Biochemist: The target is a type VII secretion system protein EssD-like domain-containing protein: MTDAQNSIKASVGSKGAWDTALNGQLKPGAVYELSNGHKYVTDASGRVNKVEGTLSLNAMERNGYQQCAVGKCGAPKDEGGHLIAASLGGAGDKINIVPQASTLNRGDWRAMENEFRNALKEGKTVLVKIDLGYPAGGVRPNEFFVTAVIDGVEVTKRFKQ

The starting design is an 82-residue minibinder: MIKSMEKHEHEDQKYLEILLENENGEEFFVIVAAFKKEDGTYGLSYQIDSEEDIIIDDEIEEKIKKILKEKDDEIRKKLYSN

Structure prediction before any mutation:
């Protein structure tokens, strides 16, 4: 685990037990270390601008209310997109959800997730880091930079929305 | 076709998880949540999800929207029932 001085430790939630710290307003300039081993960094506005962690096939439950709520904060036809999919071990909490265009979430982003899932099914390790870019103001990222290390081999992907 | 409709609550946040299955046995999950609007009425927001290998295209989404519109009263009743 990281020893960062402003680190916040929290447990990933489940249906009926969603932690307010992960499903509400996030602390600005903080590092969140979740019980699933994933780490989230917030910017000065409390928006998640970095997430990293090792993927797994241990699927997590999702906060369906927050999926809908986050999707409403974005552009038309946005939905609540998970930064790290629940089927890949990502938290179901709001901290892991951003407004994401449905065409990206259901398209190339999902294709990328399927590549990771297939690698895990083959017994490979998958570590990801996602950096998010935001325009001035707002909570909708306009760029995603994904770095994945699959059995030690680095692959990068970039998405705009 | 709707296979199930489960209500979930956490504090005052309520949503339904609606399981749909098409003719090929493919399963879709629709999350429907209610949000209070400024005029005091409730708007519904939904999000469609599926098994990882299933692609949600415009045709599938329109079929699901039609089902949700036809069942609007049932959905609202389930969301707000005691």
């Amino acid at each position: 685990m990281t020893d960062a001085q402003n680190s916040i430790k929290a447990s990933v939630g489940s249906k009926g037990a969603w932690d307010t710290a992960l499903n509400g307003q996030l602390k600005p300039g903080a590092v969140y270390e979740l019980s699933n081993g994933h780490k989230y960094v917030t910017d000065a506005s409390g928006r998640v601008n970095k997430v990293e962690g090792t993927l797994s096939l241990n699927a997590m439950e999702r906060n369906g209310y927050q999926q809908c709520a986050v999707g409403k904060c974005g552009a038309p036809k946005d939905e609540g997109g998970h930064l790290i999919a629940a089927s890949l071990g990502g938290a179901g909490d709001k901290i892991n959800i951003v407004p994401q265009a449905s065409t990206l979430n259901r398209g190339d982003w999902r294709a990328m997730e399927n590549e990771f899932r297939n690698a895990l099914k083959e017994g490979k390790t998958v570590l990801v880091k996602i950096d998010l870019g935001y325009p001035a103001g707002g909570v909708r990222p306009n760029e995603f930079f994904v770095t994945a290390v699959i059995d030690g081999v680095e692959v990068t992907k970039r998405f705009k929305q | 076709m709707i296979k199930s409709m489960e209500k979930h609550e956490h504090e005052d946040q309520k949503y339904l998880e609606i399981l749909l299955e098409n003719e090929n046995g493919e399963e879709f999950f629709v999350i429907v949540a209610a949000f209070k609007k400024e005029d005091g009425t409730y708007g519904l927001s939904y999000q469609i999800d599926s098994e990882e290998d299933i692609i949600i295209d415009d045709e599938i989404e329109e079929k699901i929207k039609k089902i949700l519109k036809e069942k609007d009263d049932e959905i609202r009743k389930k969301l707000y029932s005691n």

Where do they meet?

Structural biologist: The binder's four-stranded sheet lies across the target helix bearing G64, Y65, C68 and K72. The binder loop after strand 4 reaches the target's R106, R110 and R117, while strand 1 meets its K15 and W18. All structures and outcomes here are computed predictions, with no binding measurements behind them.

Biochemist: The first trial is S45H/D49N, both on strand 4. What happens?

Structural biologist: It scores above the start and becomes the best design so far. Histidine keeps serine's contact with target K72. Asparagine gives up aspartate's salt bridges to target R62 and R110 and hydrogen bonds to Q67 instead. A neutral amide may be easier to bury here, though either change could supply the gain.

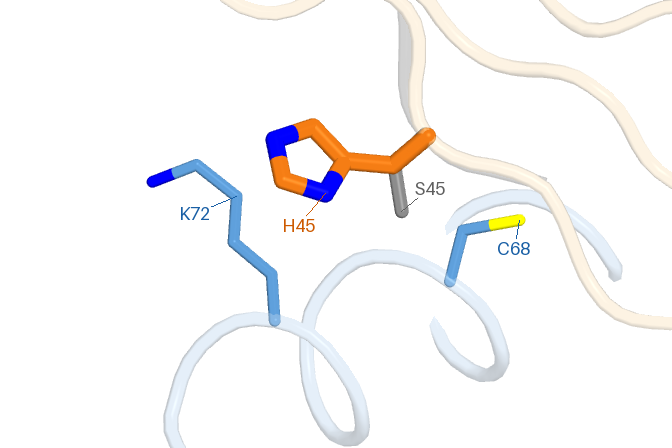
S45H beside target C68 and K72, with the old side chain gray, the new one orange and target residues blue. Throughout, dashed lines are the polar contacts of just the one model drawn; the description keeps to bonds found in a majority of the models.

Biochemist: What about two lysines in the sheet, A33K/Q47K?

Structural biologist: They are predicted to be strongly deleterious. Binder A33 normally sits against target Y65 and C68, while Q47 contacts target Q67 and E79 and hydrogen bonds to the G80 backbone. The variant cannot be placed reliably, perhaps because long, charged side chains crowd these spots.

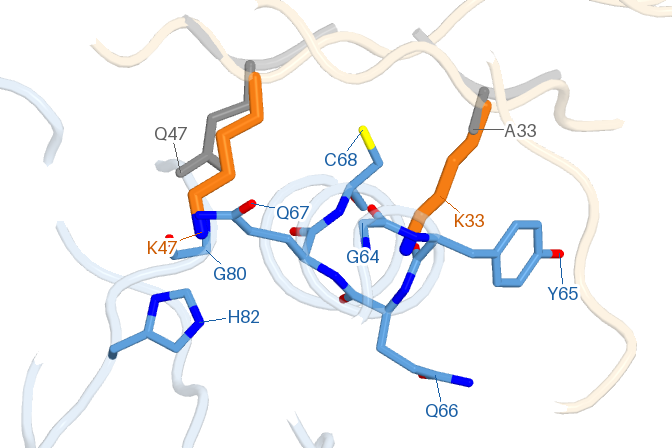
A33K/Q47K overlaid on the earlier pose, near target Y65, Q67, C68 and G80.

Biochemist: And E52S/I56D, in the loop after strand 4?

Structural biologist: That scores far below the best design so far. Binder E52 makes a salt bridge with target K121 and leans on R117, and I56 rests against target R106. The new contacts are uncertain, but shortening one side chain and charging the other may loosen the loop's hold.

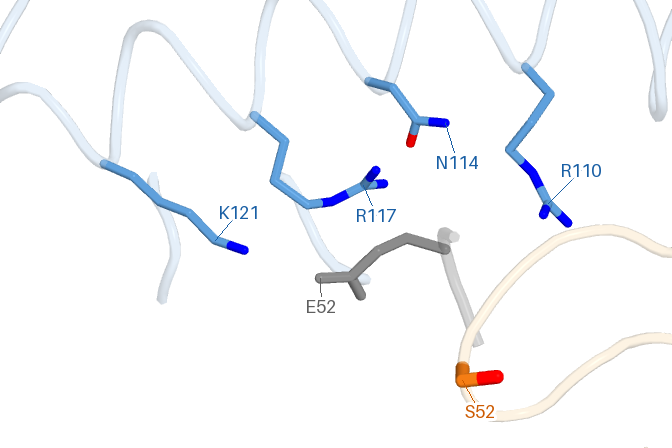
E52S overlaid on the earlier pose, with target R110, N114, R117 and K121.

Biochemist: How does E17T/I31E fare, on strands 2 and 3?

Structural biologist: It is predicted to be roughly neutral and is not kept. Threonine loses the salt bridge to target K15, and glutamate retains isoleucine's contact with target G64 but not C68. Binder E52 gains a hydrogen bond to target S87, so the losses may be minor or offset.

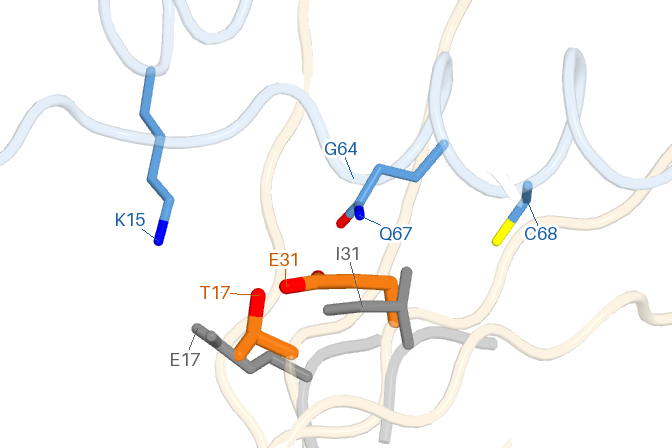
E17T/I31E with target K15, G64, Q67 and C68.

Biochemist: What comes of E17P/A33V/H45Y?

Structural biologist: It is far inferior by the score, with no dependable arrangement on the target. Losing the bridge to target K15 is tolerated in the previous trial, but proline can also disrupt a strand. Alternatively, valine may crowd target Y65 and C68, or tyrosine may fit poorly beside K72.

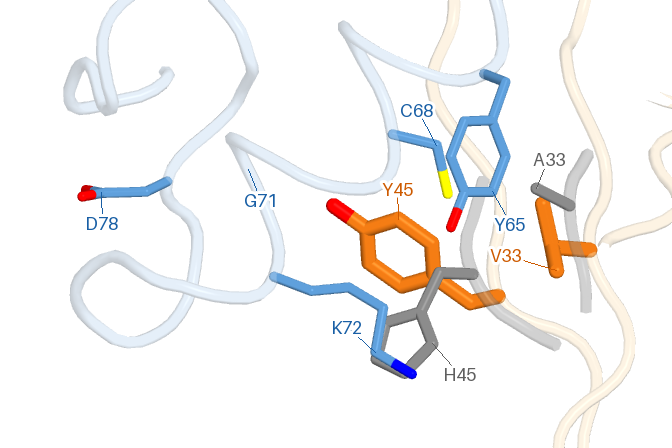
A33V/H45Y with target Y65, C68, G71, K72 and D78.

Biochemist: Next is H8I/Y15K/Q47F, across three strands.

Structural biologist: The prediction is strongly deleterious, and the binder's placement is unclear. Beforehand, its H8 touches target K15 and its Y15 covers target G64 and Y65. Lysine lacks a flat ring to lay over glycine, and phenylalanine cannot reproduce glutamine's hydrogen bond to target G80. Either loss might matter.

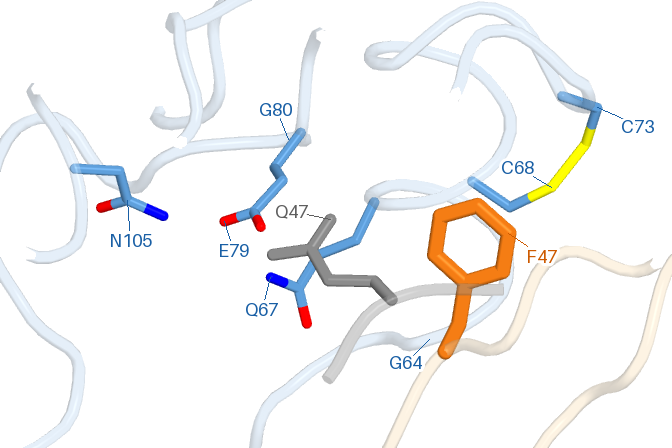
Q47F among target Q67, C68, E79 and G80.

Biochemist: And Q47R/E52A?

Structural biologist: This scores far below the best design so far and yields no trustworthy complex. Arginine may be too long for glutamine's place by target G80, while alanine removes the acid near target R117 and K121. Both make the binder more positive, which probably suits this basic surface poorly.

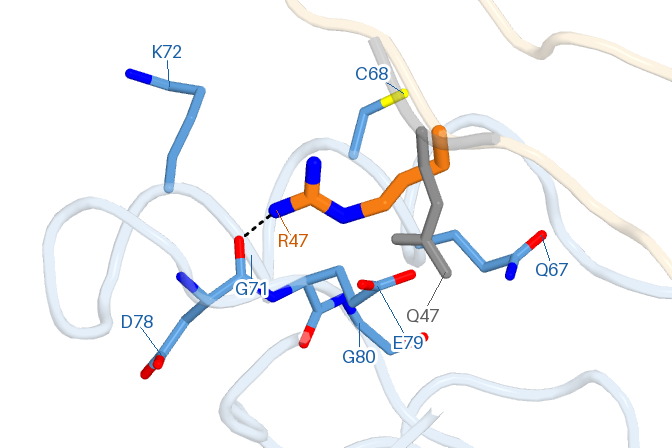
Q47R with target Q67, K72, D78, E79 and G80.

Biochemist: What does I31H/Q47T do?

Structural biologist: It scores about level and is not carried forward. Threonine keeps only the contact with target Q67, losing E79 and G80. Histidine 31 stays on target G64, trades C68 for R62 and hydrogen bonds to Q67, while binder H45 picks up target G71. The G80 hydrogen bond thus appears dispensable, at least when other contacts form.

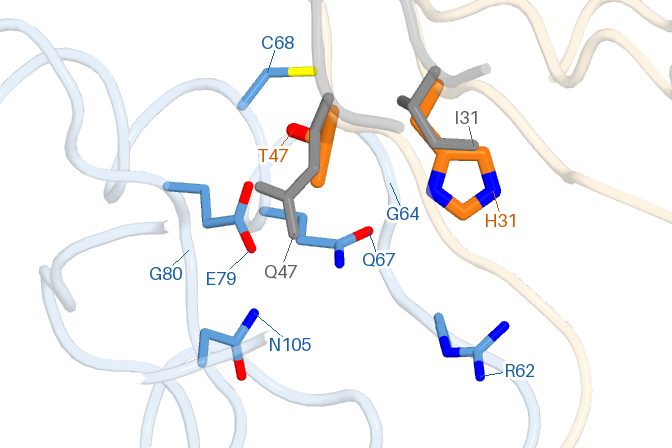
I31H/Q47T with target R62, G64, Q67, E79 and G80.

Biochemist: How about V32I/F35W on strand 3, together with E61R in the helix?

Structural biologist: The combination is much inferior by the score, leaving the interface unresolved. Binder V32 only grazes target C68, but F35 nestles among target Y65, C68, A69 and K72, where tryptophan may be too bulky. E61R also replaces a salt bridge to target R106 with likely repulsion.

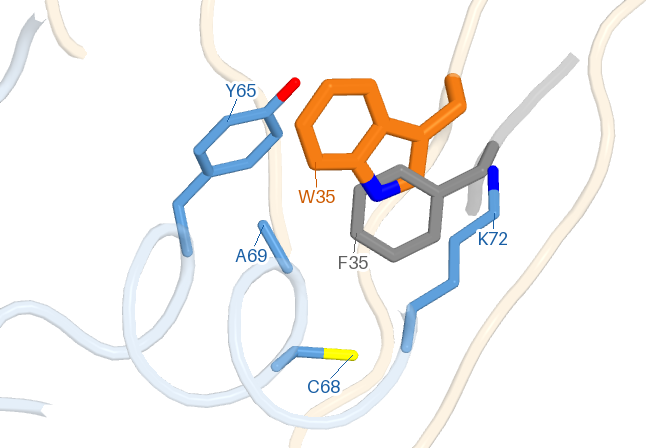
F35W against target Y65, C68, A69 and K72.

Biochemist: What is predicted for Q13K/K14F/I31V, on strands 2 and 3?

Structural biologist: It is predicted to be beneficial and becomes the best design so far. The changed positions keep their partners: 13 lies against target Y65, 14 brushes it, and 31 covers target G64 and C68. Binder H10 shifts, losing target A17 and its hydrogen bond to the W18 backbone, but gaining target N23, Y65 and a hydrogen bond to N63. That may help, though the contacts do not reveal which change is responsible.

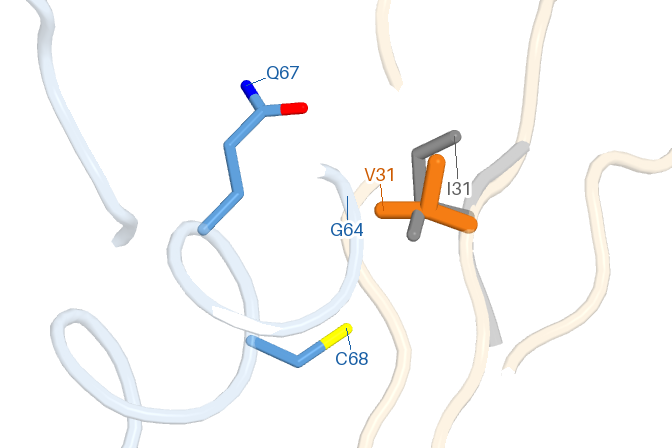
I31V beside target G64, Q67 and C68.

Biochemist: From there, what about Y46H/Q47M on strand 4?

Structural biologist: It scores far below that design, without a reliable placement. Methionine lacks the amide that bonds to target G80, although the threonine variant suggests this loss is not the whole explanation. Binder Y46 hardly reaches target C68, so replacing it might instead disturb the binder's own fold.

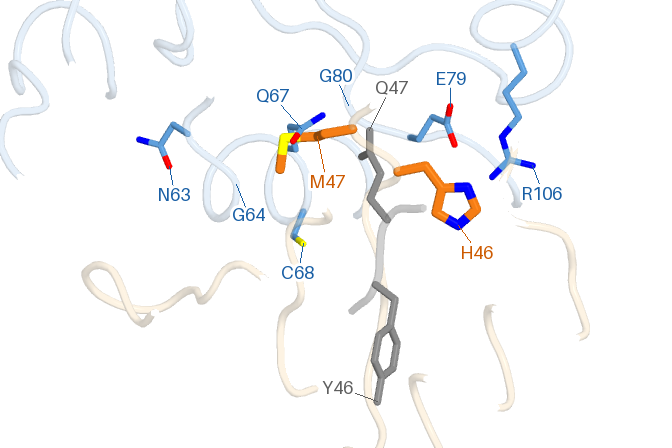
Y46H/Q47M overlaid on the earlier pose, near target Q67, C68, E79 and G80.

Biochemist: And the all-hydrophobic set A33I/I48L/I56A?

Structural biologist: Strongly deleterious, by the prediction, and the new contacts cannot be read. Isoleucine may overfill alanine's space against target Y65 and C68, consistent with the lysine and valine trials there. I56A trims the side chain lying on target R106, whereas binder I48 only skims target E79 and R106.

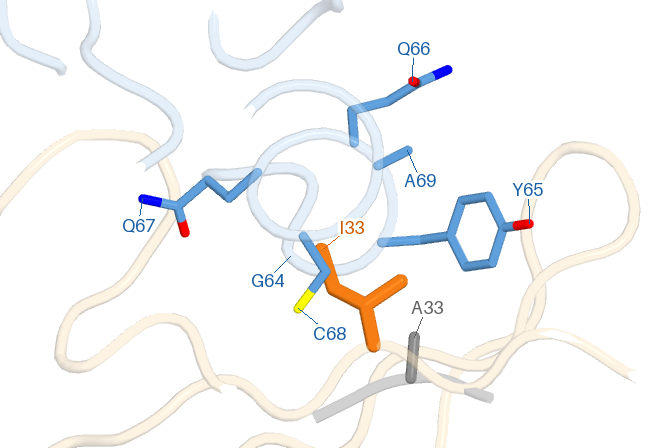
A33I overlaid on the earlier pose, facing target G64 through A69.

Biochemist: What happens with E11Y, in a loop, plus Y46M?

Structural biologist: The pair is far inferior by the score, and no convincing complex emerges. Binder E11 and Y46 have only glancing contacts, with target T20 and C68 respectively, so the interface does not explain this result.

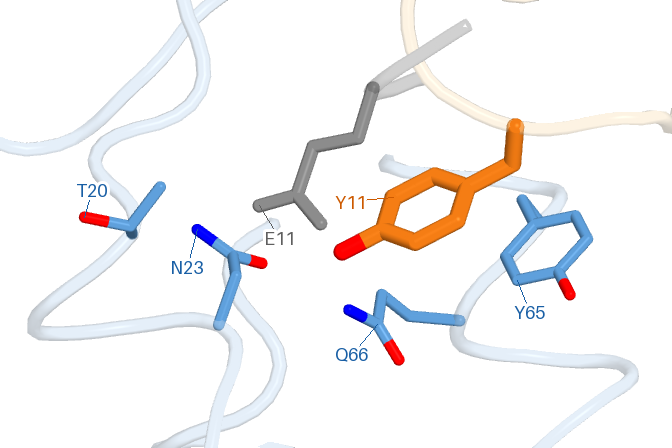
E11Y overlaid on the earlier pose, with target T20, N23, Y65 and Q66.

Biochemist: How does E11A/Y15Q/Q47E compare?

Structural biologist: It scores far below the best design so far, with its position in doubt. Y15Q removes the ring over target G64 and Y65, and Q47E would put a negative charge beside target E79. Both are plausible costs, inseparable here from that of E11A.

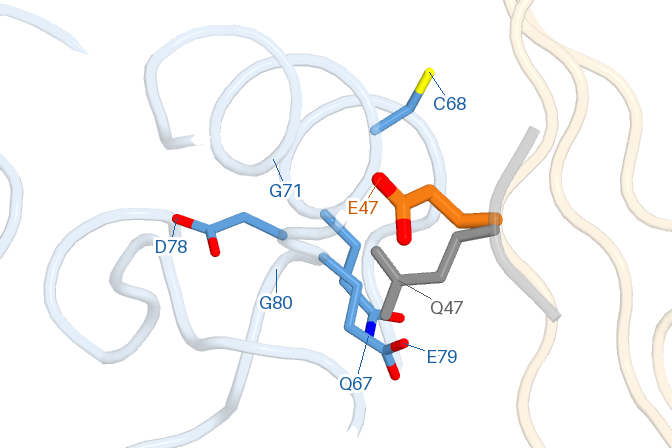
Q47E near target Q67, D78, E79 and G80.

Biochemist: And F14I/I48E/E52D?

Structural biologist: Those are predicted to be highly deleterious, and the binding geometry is uncertain. Binder E52 now forms a salt bridge with target R117 and a backbone hydrogen bond with N114. Aspartate keeps the charge but may lack the reach. Binder F14 and I48 scarcely meet the target, so those changes might act through the fold.

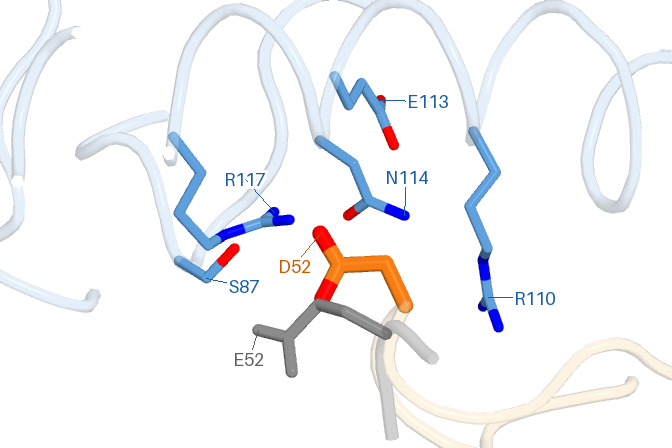
E52D overlaid on the earlier pose, with target R110, N114 and R117.

Biochemist: What about H10D/F29L, on strands 1 and 3?

Structural biologist: It is superior by the score, and both changes are kept. Aspartate retains histidine's contact with target W18 and hydrogen bonds to N63 and Q66, while leaving N23 and Y65. Leucine lightly touches target R62, where phenylalanine has no consistent contact, and binder N49 now also rests on R62. A compact hydrogen bond acceptor may suit the two target amides, but neither change is tested alone.

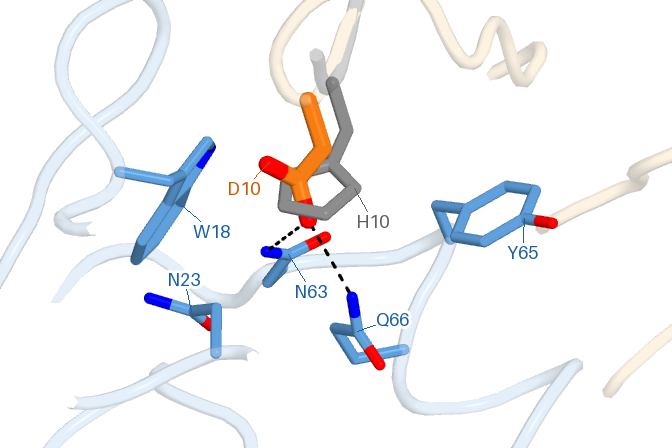
H10D with target W18, N23, N63, Y65 and Q66.

Biochemist: Which design is best overall?

Structural biologist: The one carrying H10D/Q13K/K14F/F29L/I31V/S45H/D49N, which scores far above the start and has a confidently predicted interface: MIKSMEKHEDEDKFYLEILLENENGEEFLVVVAAFKKEDGTYGLHYQINSEEDIIIDDEIEEKIKKILKEKDDEIRKKLYSN

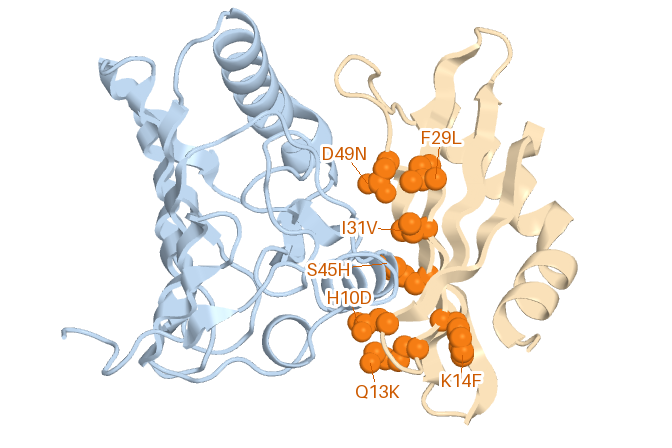
The final complex, with the target pale blue, the binder pale orange and side chains changed from the start as orange spheres.

Biochemist: So what does this target want from a binder?

Structural biologist: The predictions favor a sheet fitted closely over target G64, Y65 and C68, with aromatic binder residues Y15 and F35, a tiny A33 and a modest V31, the most forgiving of these positions. Alongside, they favor histidine at binder position 45 against target K72, neutral amides at 47 and 49 by target Q67, and a hydrogen-bonding residue at 10 for target N63 and Q66. The target's arginines are met by the binder's acidic E52 and E61, polar S50 and hydrophobic I56.

They disfavor enlarging binder positions 33 or 35, putting charge or extra bulk at 47, removing the ring at 15, shortening 52 or 56, reversing the charge at 61, and placing proline in a strand. Binder Y46 and I48 also seem best left alone despite their slight contacts. Every trial combines changes, so these preferences are inferences, firmest where several variants agree.